# Designing a minibinder for ribosomal protein uL10

The target is large ribosomal subunit protein uL10 from an Acidobacteriota bacterium.

Target sequence: MPRTRAEKEKLVEEIRTDLGRAETIFLVSLAGISSNDINDLRARLRKQGARMRVVKNRLARRAAGDGAWAVLEDLFRGPTAIVYHEQEPVETAKTLVAFAKDHPQLEIKGGLVSGRDRVDPAGVKAVAELPSLDEARAMLLQVINGPATSLARLLNTPASQLVTVLTRRSEQEG

Starting binder: PTLKDLERNARIYLKAKREYEREVKEVLEREGGWENLSLFGIMELIPIGERFNAAAEKFMDFLKRYMAQ

All structures and binding outcomes here are computed predictions, not measurements.

## 1. Mutant F40A+I42S+E50I

With F40A+I42S+E50I in place, predicted binding falls sharply. In the starting design, binder Phe40 lies against target Val113, Ser114, Asp117 and Leu130. Along the same helix, the binder's second, Ile42 meets target Ala136 and Leu140, and Glu50 grazes target Val143. The mutant cannot be placed reliably on the target, plausibly because it gives up large nonpolar side chains. The starting binder remains the working design.

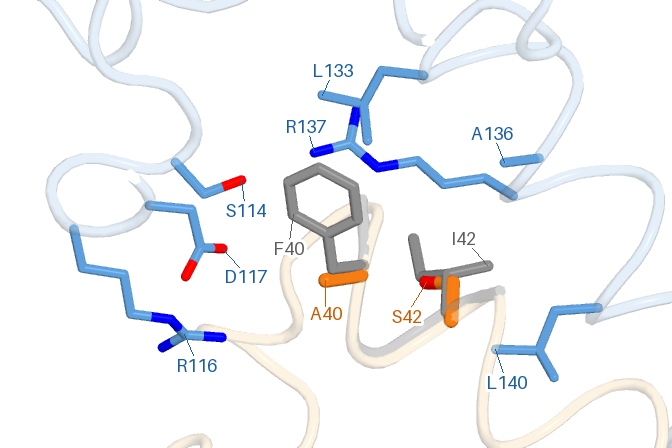
F40A+I42S, overlaid on the starting pose near target Ser114 and Leu140, with old side chains gray, new ones orange and target residues blue. Throughout, dashed lines are the polar contacts of just the one model drawn; the text counts only contacts that most of the models share.

## 2. Mutant L45I+I46L

Carrying L45I+I46L, the binder is predicted to bind about as before. Binder residue 45 still touches target Leu140, while residue 46 keeps target Met139 and Leu140 and adds Val143. This nonpolar patch seems to accept either isomer. Neither mutation is kept.

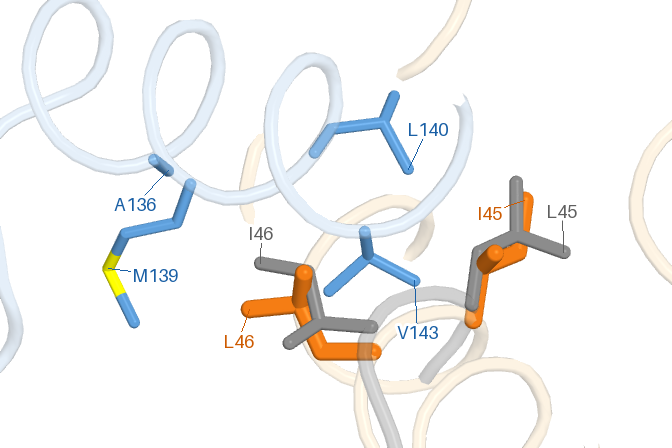
L45I+I46L beside target Met139, Leu140 and Val143.

## 3. Mutant E31W+F40A+M43Y

In mutant E31W+F40A+M43Y, computed binding is greatly diminished. The mutations remove binder Glu31, which forms a salt bridge with target Arg116, strip the ring from binder Phe40, and put a rigid aromatic where binder Met43 meets target Pro131. No dependable complex emerges. Loss of Phe40, shared with mutant 1, is a suspect but is not isolated. The working design stands.

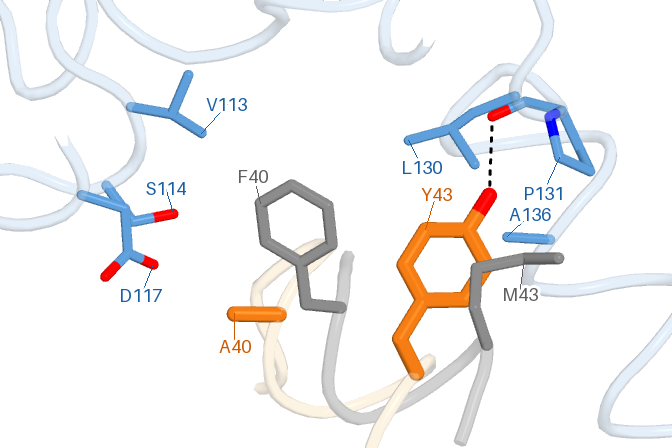
F40A+M43Y with target Val113, Leu130 and Pro131.

## 4. Mutant E21D+L39Y

Set against the working design, E21D+L39Y shows far superior predicted binding. Binder Leu39 touches target Pro89 and Leu133. Tyrosine keeps these, reaches target Val90, Leu130 and Ala136, and hydrogen-bonds to the backbone of Pro131. A large ring with a polar tip suits a nonpolar pocket edged by exposed backbone. It is the likelier cause, since binder residue 21 makes no lasting contact.

The binder also shifts: its Ser38 gains a hydrogen bond to target Glu23, and its Glu31 leaves target Arg116 for the vicinity of that like-charged glutamate. Both mutations enter the working design.

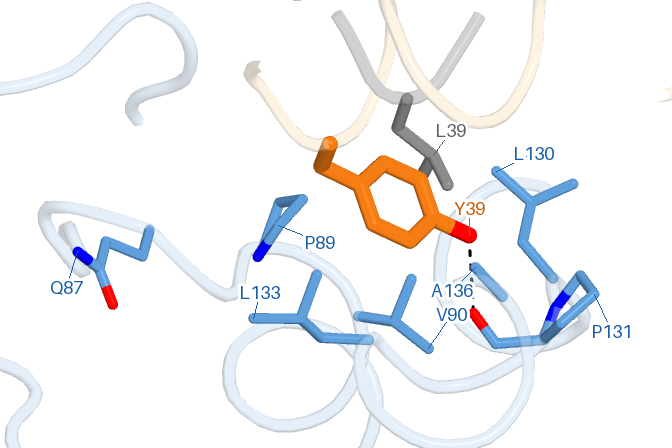
L39Y among target Pro89, Val90, Pro131 and Leu133.

## 5. Mutant L45M+F52L

Versus the working design, L45M+F52L is predicted to be about an equally good binder. Binder Leu45 and Phe52 rest against target Leu140 and Ala148 respectively, whereas their replacements only brush them. Loosening these contacts apparently costs little. The working design is unchanged.

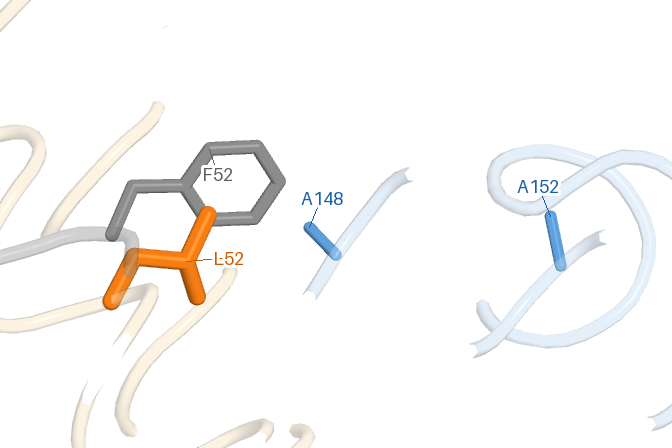
F52L near target Ala148 and Ala152.

## 6. Mutant I42Y+A56W

The I42Y+A56W mutant is modelled to associate far less readily than the working design. Binder Ile42 sits against target Ala136 and Leu140, and binder Ala56 against target Ala148. Large aromatics may not fit where the helices approach so closely, though there is no trustworthy pose to confirm this. Both are discarded.

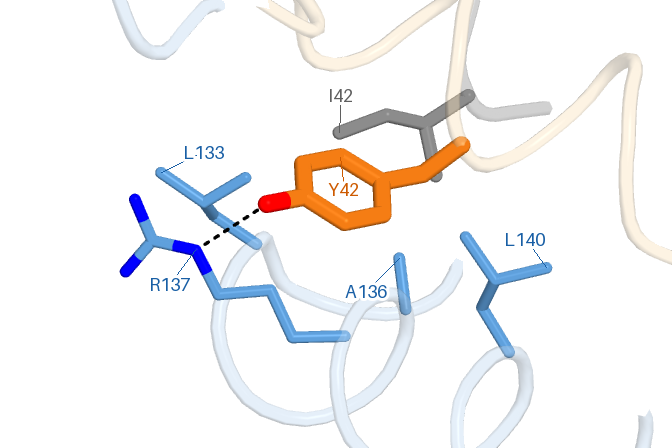
I42Y with target Ala136, Arg137 and Leu140.

## 7. Mutant L3R+F40D

With L3R+F40D in place, predicted binding falls. Binder Arg3 loses the leucine's contact with target Thr167. Binder Asp40 hydrogen-bonds to target Ser114 but abandons Pro89, Val113 and Leu130, and binder Ser38 loses its bond to target Glu23. A small charged group is probably poor compensation for a ring on this largely nonpolar surface. The mutant is dropped.

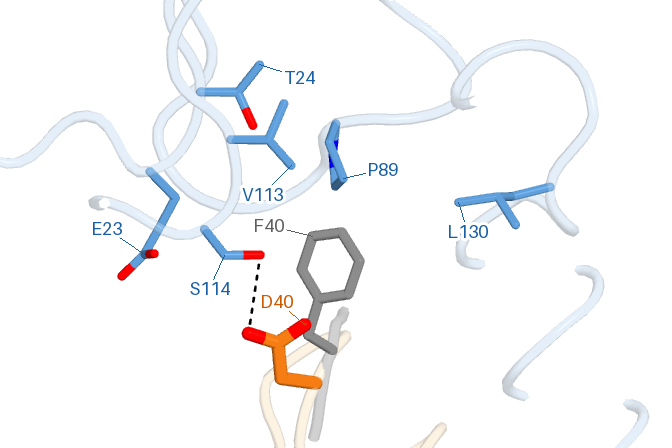
F40D beside target Pro89, Val113, Ser114 and Leu130.

## 8. Mutant F40I+I46V

Given F40I+I46V, the binder is expected to bind much less readily. Binder Ile40 retains only target Ser114, and binder Val46 keeps target Met139 and Leu140 but loses Ala136. The pose moves, breaking hydrogen bonds from binder Tyr13 and Ser38. Both replacements are nonpolar, which suggests that reach and shape matter as well as hydrophobicity. Neither is retained.

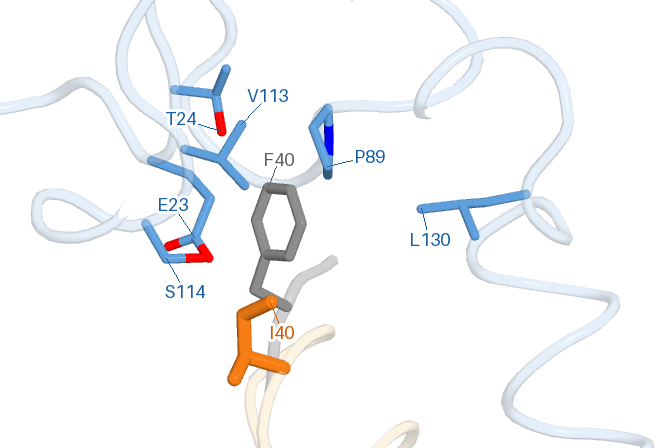
F40I with target Pro89, Val113, Ser114 and Leu130.

## 9. Mutant L3E+E57L

In mutant L3E+E57L, predicted binding is enhanced. Binder Leu3 touches target Thr167 and binder Glu57 skims target Pro147, yet neither replacement holds a steady contact. The binder shifts, bringing its Ala56 against target Pro147 and costing its Tyr13 a hydrogen bond to the backbone of target Ala152. These contacts do not clearly explain the gain. Both mutations are carried forward.

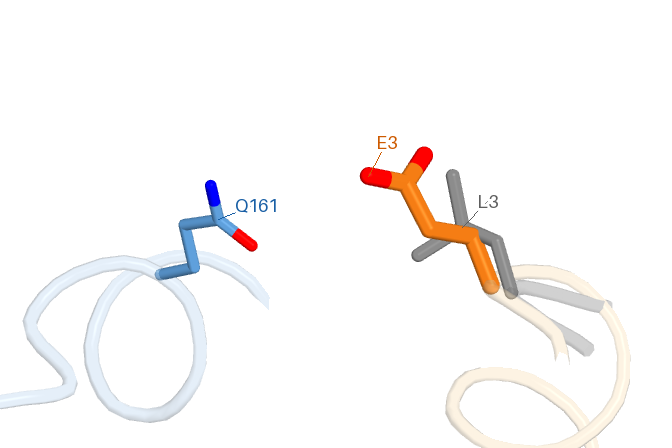
L3E near target Gln161, with the previous binder overlaid on the new pose.

## 10. Mutant R18K+Y39L

Compared with the working design, R18K+Y39L has inferior computed binding. Binder residue 18 has no stable contact in either form. Binder Leu39 keeps target Leu130 and Leu133 and gains a backbone hydrogen bond to Ser114, but loses Pro89, Val90, Pro131 and Ala136. This reversal supports the reading of mutant 4, and the working design keeps Tyr39 and Arg18.

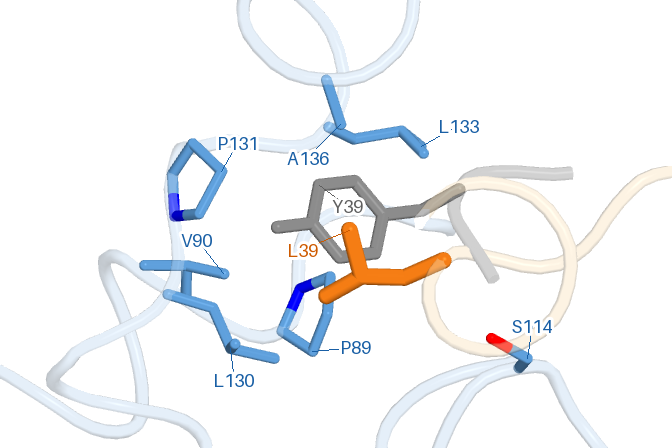
Y39L among target Pro89, Leu130, Pro131 and Leu133.

## 11. Mutant G49W+A56I

Versus the working design, G49W+A56I is predicted to be much the weaker binder. Binder Gly49 scarcely meets target Val143, while tryptophan covers both Val143 and Ile144. Binder Ile56 extends beyond target Pro147 to Ala148 and Leu151. However, binder Trp34 loses target Ile144, and binder Asn53 loses target Gly146. The added bulk may make new contacts at the expense of a better existing fit. The mutant is set aside.

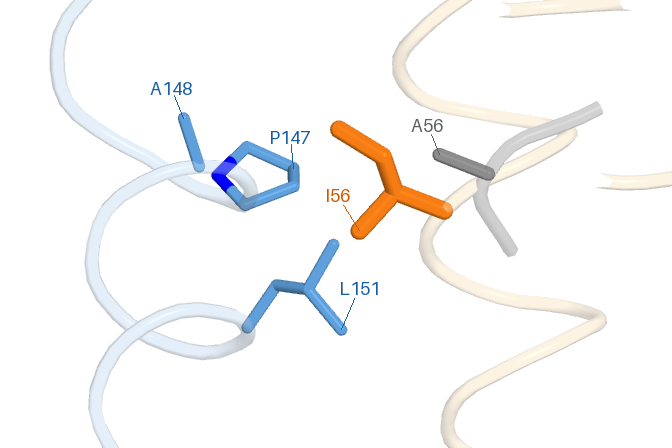
A56I beside target Pro147, Ala148 and Leu151.

## 12. Mutant F40K+I46M

The F40K+I46M mutant is computed to associate far less readily than the working design. It loses binder Phe40, which touches target Thr24, Pro89, Val113, Ser114 and Leu130, and binder Ile46, which meets target Met139 and Leu140. Its placement is uncertain, but a charged lysine plausibly suits the phenylalanine's site poorly. Methionine may contribute too, and neither is kept.

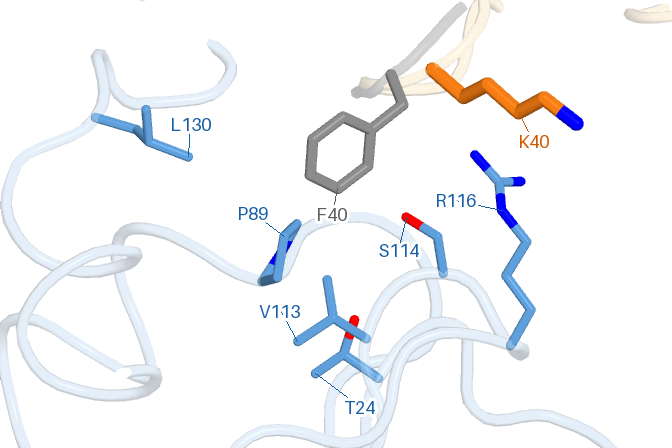
F40K with target Pro89, Val113, Arg116 and Leu130.

## 13. Mutant K25E+L45M+F52L

With K25E+L45M+F52L in place, predicted binding rises. Binder Met45 loosens the contact with target Leu140, while binder Leu52 reaches target Ala148, which Phe52 no longer holds. Binder residue 25 makes no persistent contact before or after. Since L45M+F52L is neutral in mutant 5, the charge reversal may help, but the background has also changed, so the cause is unresolved. All three mutations join the working design.

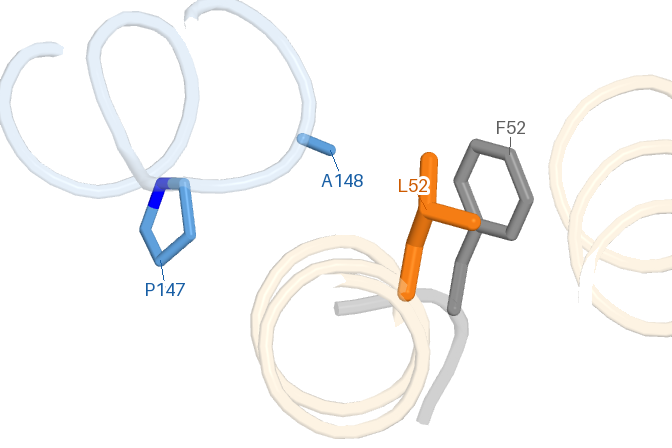
F52L near target Pro147 and Ala148.

## 14. Mutant E3Q+E7D+M60F

Bearing E3Q+E7D+M60F, the binder is predicted to bind less readily. Binder residue 3 still lacks a steady partner, and binder Asp7 loses a faint contact with target Ser170. Binder Phe60 keeps target Leu151 and adds Pro147. The contacts offer no clear reason for the decline, and the mutations are not adopted.

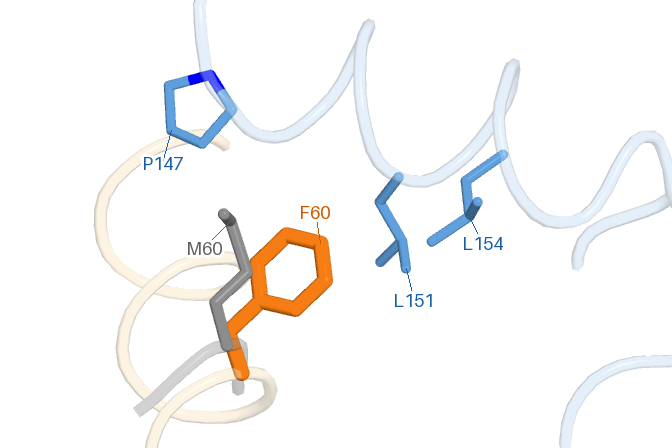
M60F beside target Pro147, Leu151 and Leu154.

## 15. Mutant S38E+I46Y+G49F

In mutant S38E+I46Y+G49F, modelled binding is greatly diminished. Binder Glu38 brings a negative charge close to target Glu23. Binder Tyr46 trades target Leu140 for Val143, and binder Phe49 spreads over target Leu140, Val143 and Ile144. Meanwhile, binder Tyr39 and Phe40 both lose target Leu130. Repulsion and crowding are both plausible causes. The working design stays as it is.

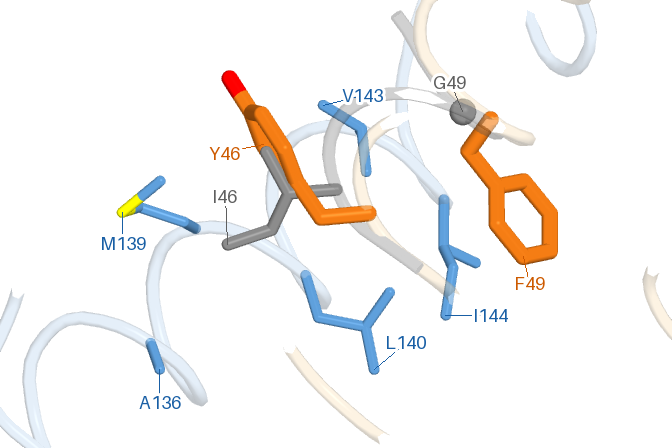
I46Y+G49F with target Met139, Leu140, Val143 and Ile144.

## What the target wants

The best design is mutant 13, which carries L3E+E21D+K25E+L39Y+L45M+F52L+E57L and is predicted to bind far better than the start.

Final binder: PTEKDLERNARIYLKAKREYDREVEEVLEREGGWENLSYFGIMEMIPIGERLNAAALKFMDFLKRYMAQ

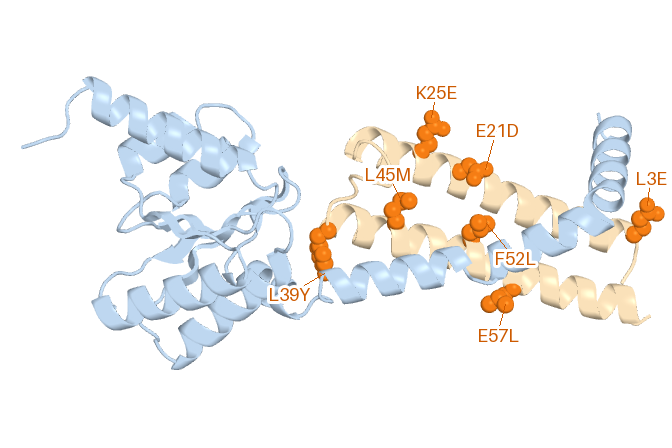
The final complex, with the target pale blue, the binder pale orange and the mutated side chains as orange spheres.

The predictions favor an interface carried by the binder's second helix, led by an aromatic pair. Binder Tyr39 fills the pocket around target Pro89, Leu130 and Leu133 and bonds to the Pro131 backbone. Binder Phe40 covers target Pro89, Val113 and Leu130, and every mutant replacing it fares worse.

Further along, they favor medium-sized aliphatic side chains against target Ala136, Met139 and Leu140: isoleucine at binder position 42, and isoleucine or leucine at 46. Small residues are preferred at binder positions 49 and 56, flanking Asn53, which is never mutated and hydrogen-bonds to the backbone of target Val143 and Ala148. Binder positions 45 and 52 tolerate the nonpolar alternatives tried.

The predictions disfavor smaller or charged residues at binder position 40, added bulk at 42, 46, 49 and 56, and possibly an acidic residue at 38. Because every mutant combines mutations, these preferences remain inferences.